Our target is TIM50, a subunit of the mitochondrial inner membrane import translocase, from Selaginella moellendorffii.

Here is the target sequence: MESSKPTLVLDIDNTLVCGRATKRPGLDEFLARVSKLYEIVVFTSGNRERADRIIDHILKVNVARRLYNDSCVRGTKPLEILGKDLRRVVAIDDNPLAFAGNEENGLAVVPFSEWSMEEEEREKNLIKLLPLLEGISSLEDLRPPLKQWKEGIESELKLPSSC

And here is our starting design, a 79-residue minibinder: MSEKEKEKRKKEILKLLEKYAKKVEGSALSELIYEALYGKKAKRLENAIYRLLDFGLTPDEVAEDIIESMSYDLENYGR

Here is the predicted structure of the unmutated complex.
Amino acid sequence: MESSKPTLVLDIDNTLVCGRATKRPGLDEFLARVSKLYEIVVFTSGNRERADRIIDHILKVNVARRLYNDSCVRGTKPLEILGKDLRRVVAIDDNPLAFAGNEENGLAVVPFSEWSMEEEEREKNLIKLLPLLEGISSLEDLRPPLKQWKEGIESELKLPSSC
Amino acid sequence: MSEKEKEKRKKEILKLLEKYAKKVEGSALSELIYEALYGKKAKRLENAIYRLLDFGLTPDEVAEDIIESMSYDLENYGR
Repeated sequence: MESSKPTLVLDIDNTLVCGRATKRPGLDEFLARVSKLYEIVVFTSGNRERADRIIDHILKVNVARRLYNDSCVRGTKPLEILGKDLRRVVAIDDNPLAFAGNEENGLAVVPFSEWSMEEEEREKNLIKLLPLLEGISSLEDLRPPLKQWKEGIESELKLPSSC
Repeated sequence: MSEKEKEKRKKEILKLLEKYAKKVEGSALSELIYEALYGKKAKRLENAIYRLLDFGLTPDEVAEDIIESMSYDLENYGR
């Protein structure tokens, strides 16, 4: 299990935190549960100093690798830099343009904002991803179930590991 | 900082926010501030205030930060 963990690539701003460092509701539970099943990588368009402060003091989970704005290419976050089997990589970001060239690996979330989000959406958005992420973590290729989930066809196809 | 001191500074910040909302009355920003002061975002405002005080900001700095973040959200995410 440990040596075969898939990789979860996480954006920071407007995905996990917003503003000065407001945590998205459910962040701690989300990170605690996904870190059991995925190797966590942070890939942010922000600078190193800000990103490191957030990782060290707000996220407080083991982050195997930290990638910053100098690894971005024209606003995209190329997953090829990871040197991983891309069949086993999921990337979460509020900006779907970050997934350019790796759209099959991308899982977009509604941008987390302090004041504009409706309270219901703000409170539950990250937690709603847990059944999907936990259910697919043992699969050889994570991209087909991600595609099906994004298309809203969950009731027709059961995730092999959870069922 | 003591719970009593936080409550005192929170009251000061709420007054600063209301004063500003009246200054910009009729705008989307004023409406958002009122929703945070008296409406469904009141708990959200309280949490933001205490978080910013814990960062060591003064009441004036907290109010300014909140107004700026509301303005940013309105420009970028609407409502």

The site consists mostly of two target loops, C18 to K23 and P111 to M117, with helices alongside. The binder faces it mainly with its third and fourth helices. Every structure and outcome we discuss is computed, not measured.

## Mutant 1: G78W

In silico, G78W lowers affinity relative to the starting design, our current lead. In the binder's terminal loop, G78 makes a backbone hydrogen bond to target S116. With tryptophan there, the binder cannot be placed reliably, so we have no new contacts to read. Perhaps this loop needs glycine's flexibility or small size.

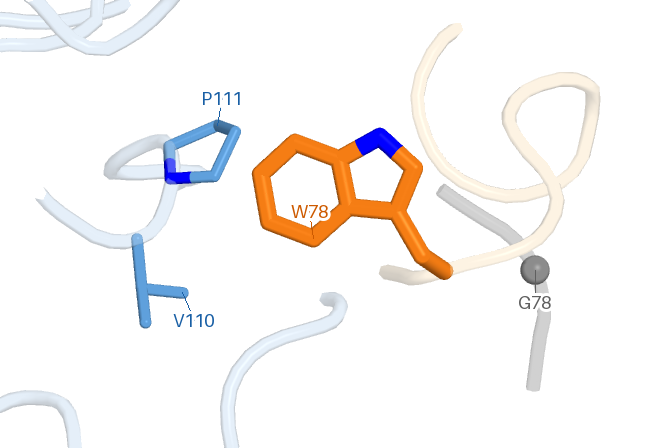
G78W laid onto the earlier pose near target V110 and P111, with the old side chain gray, the new one orange and target residues blue. Throughout, dashed lines are the polar contacts of just the one model drawn; some don't hold up in repeat predictions, and the text doesn't count them.

## Mutant 2: A48N

Next comes A48N, a predicted improvement on the current lead. The alanine, on binder helix 3, rests against target W115. Asparagine keeps that contact and adds a hydrogen bond to target T22, while binder R51 gives up its own bond to T22. The likely benefit is one compact side chain linking both target loops. We carry A48N forward.

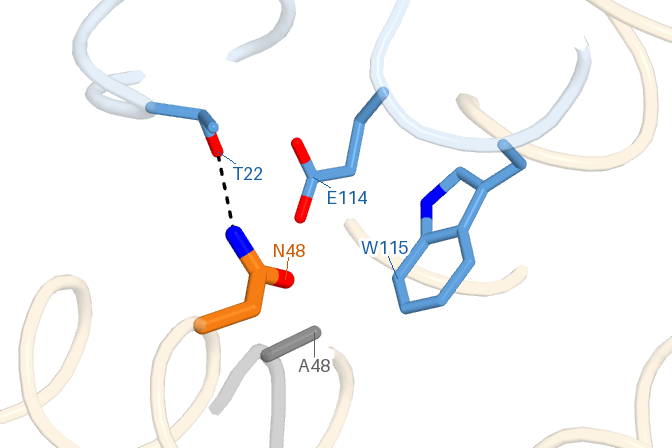
A48N with target T22, E114 and W115.

## Mutant 3: M70Q

Put simply, M70Q is expected to make the binder stick far less tightly. M70, on binder helix 4, lies against target W115, and the glutamine version yields no trustworthy pose. The two side chains are similar in size, which suggests that the tryptophan needs a nonpolar neighbor here.

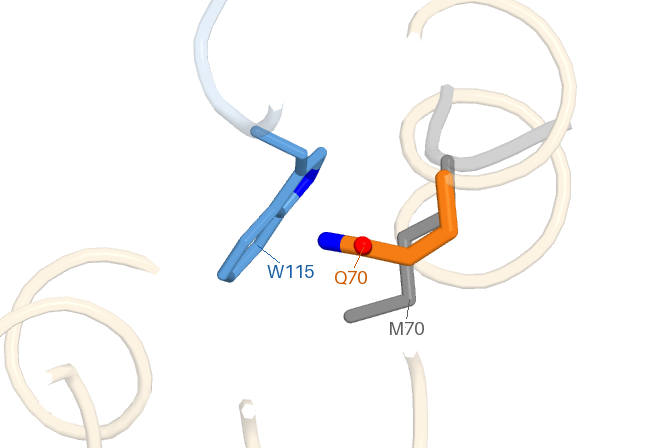
M70Q laid onto the earlier pose beside target W115.

## Mutant 4: E68D

With E68D, computed affinity is on par with the current lead. E68, on binder helix 4, forms a salt bridge with target R20, whereas the shorter aspartate finds no lasting partner. That bridge appears dispensable, but removing it brings no advantage, so we keep E68.

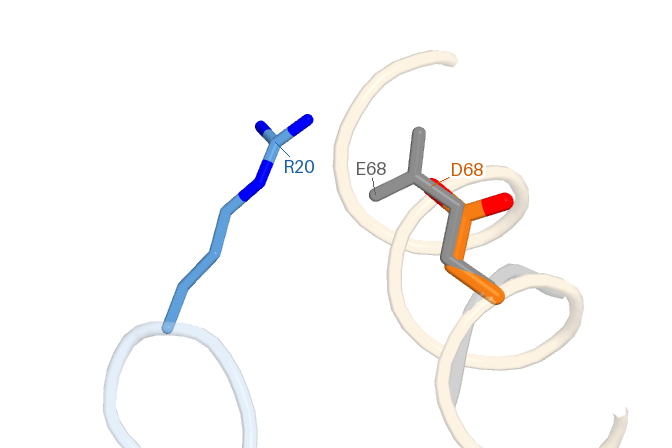
E68D with target R20.

## Mutant 5: N48D + L52V

For N48D + L52V, the prediction is a large step backward. In the current lead's helix 3, N48 links target T22 and W115, and L52 touches target A21. The mutant has no dependable pose. A new negative charge near target E114 could be responsible, as could valine's shorter reach and poorer fit to a helix, but we cannot separate them.

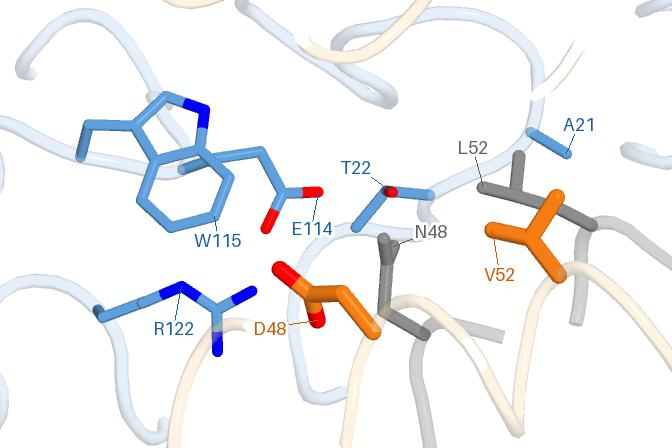
N48D + L52V with target A21, T22, E114, W115 and R122.

## Mutant 6: R51D + S69E

In short, R51D + S69E is predicted to tighten binding. On binder helix 3, R51 only grazes target K23, while aspartate settles against it and hydrogen bonds to its backbone. On helix 4, S69 just brushes target G19 and W115, while the longer glutamate reaches G19 and bonds to its backbone.

Carboxylates accept hydrogen bonds from backbone amides, and negative charge plausibly suits a target loop bearing R20 and K23. Binder E68 loses its salt bridge along the way. The credit belongs to the pair, and both join A48N in the current lead.

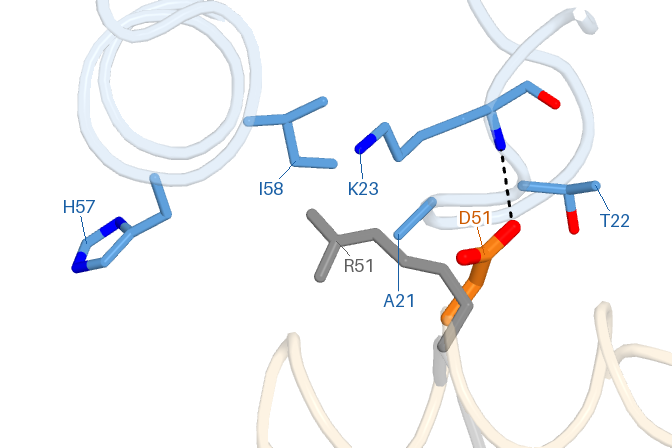
R51D with target A21, T22, K23, H57 and I58.

## Mutant 7: Y77W

The modelled affinity of Y77W roughly matches the current lead's. The tyrosine on binder helix 4 touches target S113 and S116, and tryptophan retains only S116. A larger ring seems to add nothing at this edge of the interface, so tyrosine stays.

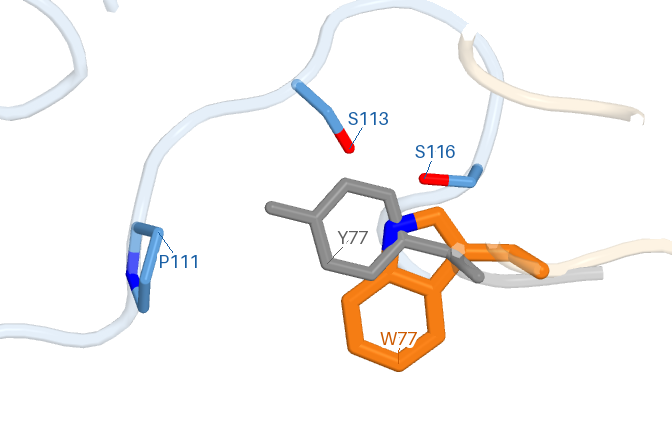
Y77W with target P111, S113 and S116.

## Mutant 8: L57F + E64L

Now L57F + E64L, a predicted regression. Binder loop position 57 contacts target R20 as either leucine or phenylalanine. On helix 4, however, E64 has a salt bridge to R20, and leucine hardly reaches that arginine. Losing the charge pair may be the cost, although binder E68 picks up a bridge of its own, and the bulkier ring could also contribute.

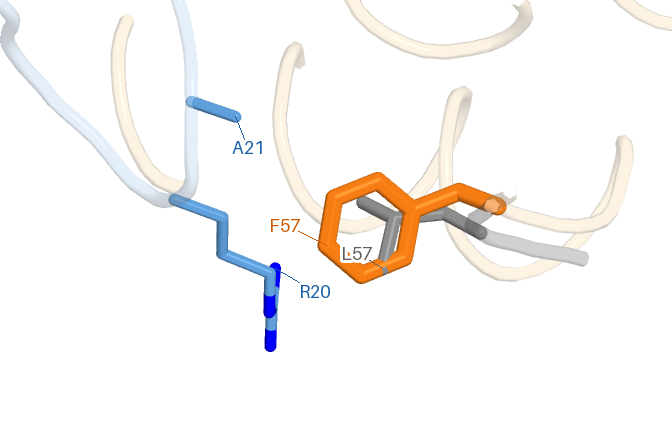
L57F with target R20 and A21.

## Mutant 9: L32F + D73I

We expect L32F + D73I to make the binder hold less tightly. On binder helix 2, phenylalanine turns a marginal contact with target W115 into a full one. On helix 4, isoleucine still touches target W115 and S116, but cannot make aspartate's hydrogen bond to the W115 backbone. Binder Y77 also leaves the target serines, and E69 loses its bond to target G19. The added nonpolar contact apparently fails to cover these losses, though neither replacement is tested alone.

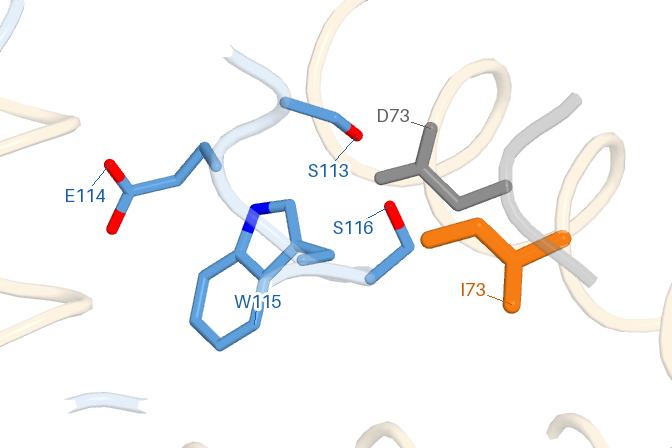
D73I with target S113, E114, W115 and S116.

## Mutant 10: L57D

In silico, affinity declines with L57D. The binder's loop leucine lies against target R20, and aspartate forms a salt bridge with it instead. Meanwhile, binder E64 loses its bridge to R20, D65 loses its bond to the R20 backbone, and E69 shifts its hydrogen bond from target G19 to T22. Another acid probably competes with those already arranged around this arginine.

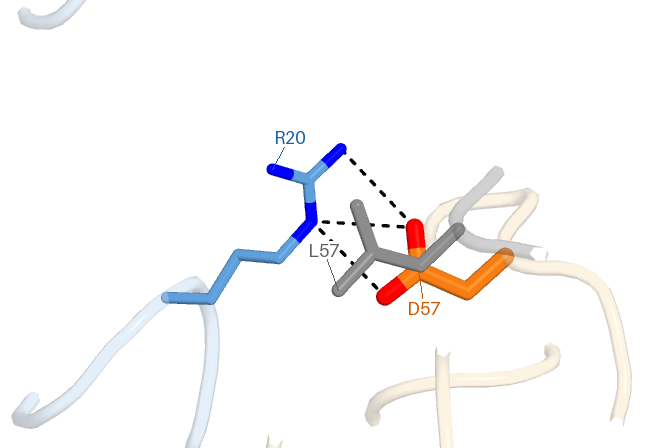
L57D with target R20.

## Mutant 11: M70F

For M70F, the computed result is a large setback. Both side chains contact target W115 from binder helix 4, but with phenylalanine, nearby binder I66 loses touch with it. Taken with M70Q, this suggests that the position needs methionine's flexible shape as well as its nonpolar character.

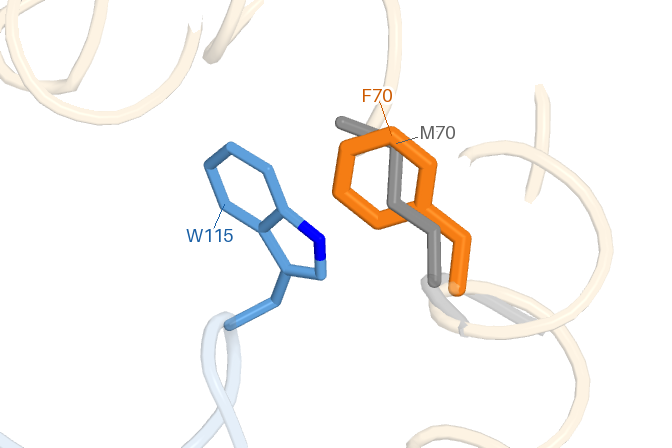
M70F with target W115.

## Mutant 12: F55L + E69Q

Simply put, F55L + E69Q greatly loosens the predicted grip. F55, on binder helix 3, nestles among target A21, R53, I54, H57 and I58, with a backbone hydrogen bond to R53. Leucine reaches only A21 and I58. On helix 4, glutamine drops the charge but keeps the bond to target G19 and adds contacts with C18 and W115. Binder D51 also loses its bond to target K23. The underfilled pocket is a plausible cause, but either replacement may contribute.

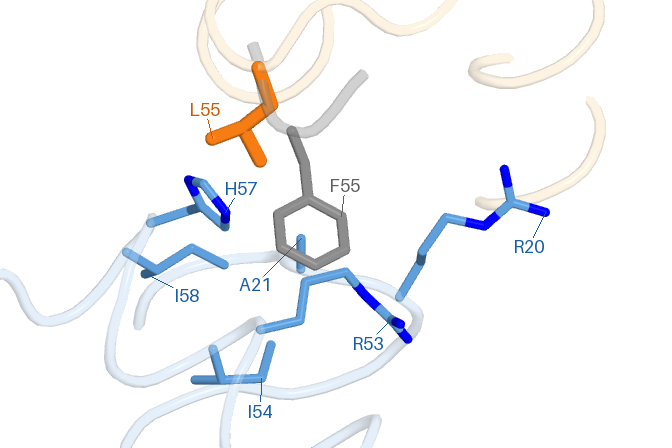
F55L with target R20, A21, R53, I54, H57 and I58.

## Mutant 13: R44M + F55A

Modelled affinity falls with R44M + F55A. R44, on binder helix 3, hydrogen bonds to the backbones of target E114 and M117 and pairs with E119, but sits near the target's positive R122. Methionine removes both the like charge and those polar bonds, while touching target E114, W115 and R122. Alanine at binder position 55 all but vacates the pocket. The contacts do not explain why this pair suffers less than the previous one.

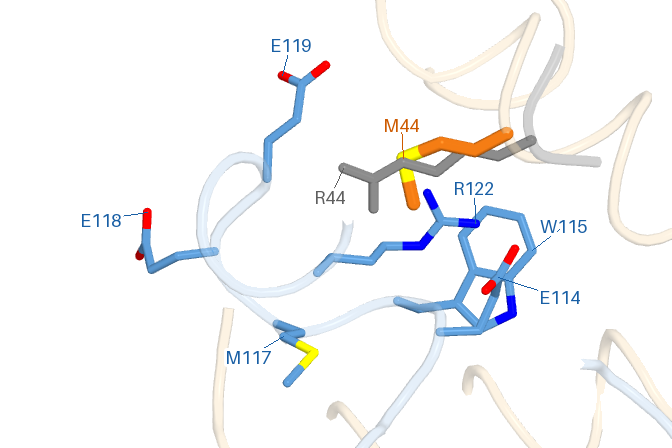
R44M with target E114, W115, M117, E118, E119 and R122.

## Mutant 14: F55V

F55V on its own is a predicted step down from the current lead. Valine keeps target A21 and I58 but loses R53, I54 and H57. Here binder position 55 is isolated, so we can infer more firmly that the ring's reach to the target helix matters.

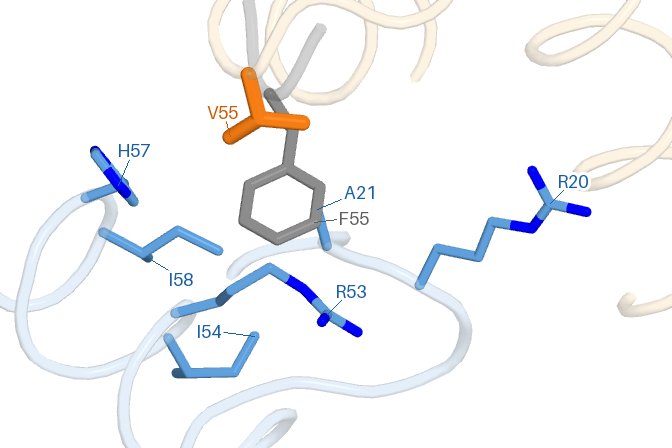
F55V with target R20, A21, R53, I54, H57 and I58.

## Mutant 15: L52Y + F55E

L52Y + F55E is expected to make the binder stick much more weakly. Both helix 3 positions turn to target R20: tyrosine leaves A21, and glutamate abandons the pocket for a salt bridge. Binder N48 and D51 lose their hydrogen bonds to target T22 and K23. A charge probably suits this largely nonpolar pocket poorly, though the tyrosine may share the blame.

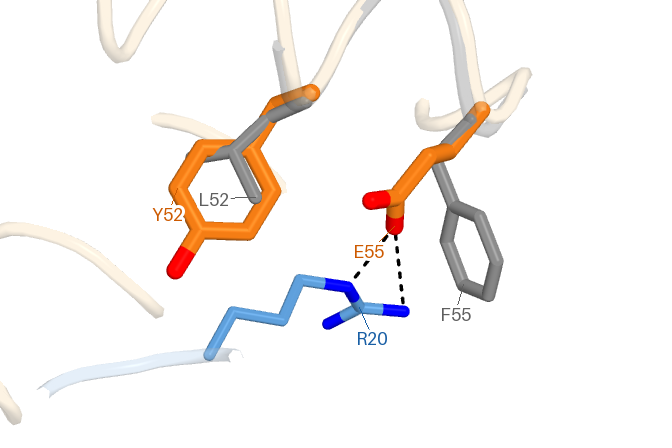
L52Y + F55E with target R20, the old binder laid onto the new pose.

## Mutant 16: R44Q

In silico, R44Q improves affinity over the current lead. Glutamine on binder helix 3 gives up arginine's bridge to target E119 and its bond to M117. It keeps the bond to the target E114 backbone, adds one to that side chain, and still lies against W115 and R122. Binder D73 also gains a bond to the E114 backbone. A reasonable reading is that glutamine relieves repulsion from R122 while still hydrogen bonding, which the earlier methionine does not do. We carry R44Q forward.

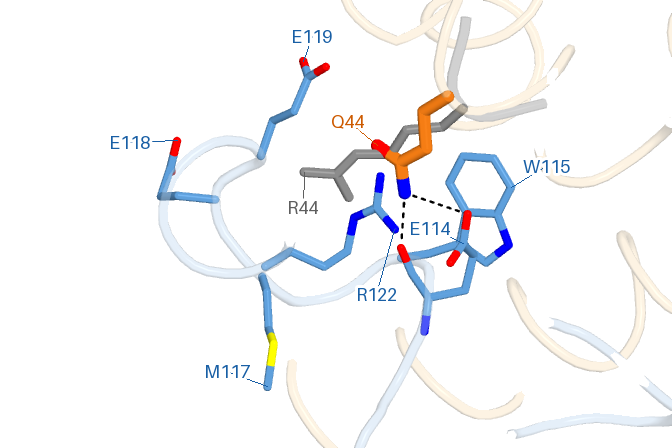
R44Q with target E114, W115, M117, E118, E119 and R122.

## Mutant 17: L45F

For L45F, the prediction is a large regression. Leucine and phenylalanine both meet target W115 from binder helix 3, so the contacts do not explain the drop. The ring may simply be too bulky for the space.

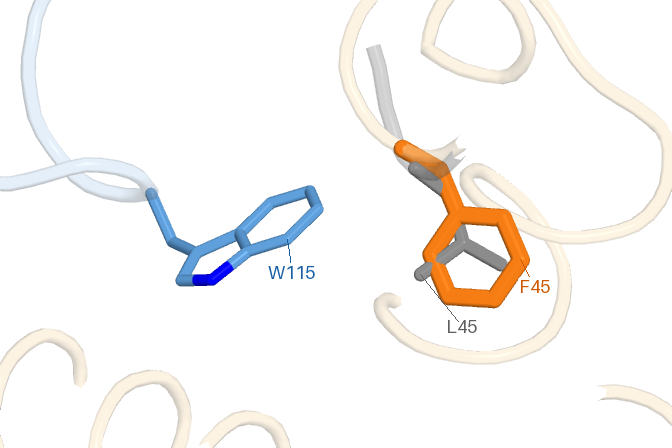
L45F with target W115.

## What this target wants

The best design overall is mutant 16, carrying R44Q + A48N + R51D + S69E. It is predicted to bind far better than the starting design, and its interface is modelled with confidence.

Here is its sequence: MSEKEKEKRKKEILKLLEKYAKKVEGSALSELIYEALYGKKAKQLENNIYDLLDFGLTPDEVAEDIIEEMSYDLENYGR

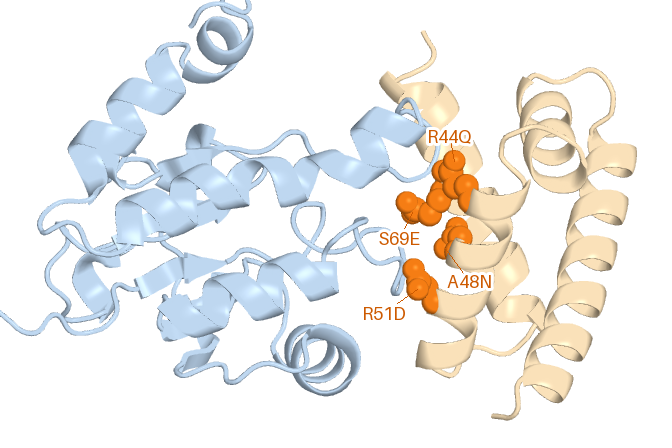
The whole final complex, with the target pale blue, the binder pale orange and the side chains that differ from the start as orange spheres.

The predictions favor two nonpolar anchors. One surrounds target W115 with aliphatic side chains, especially binder L45 and M70. The other seats binder F55 between target A21 and the helix bearing I54, H57 and I58.

Around these, they favor polar side chains that make hydrogen bonds, often to the target's loop backbones. That means neutral amides at binder positions 44 and 48, for target E114 and T22, and the acidic pair D51 and E69 facing target K23 and G19. Binder D73 probably belongs in this group too, while positions 68 and 77 tolerate conservative replacements.

They argue against phenylalanine at binder position 45 or 70, a polar residue at 70, a smaller or charged one at 55, and bulk at 78. They also discourage an acid at binder position 57, where a new salt bridge to target R20 comes at the expense of bonds already there.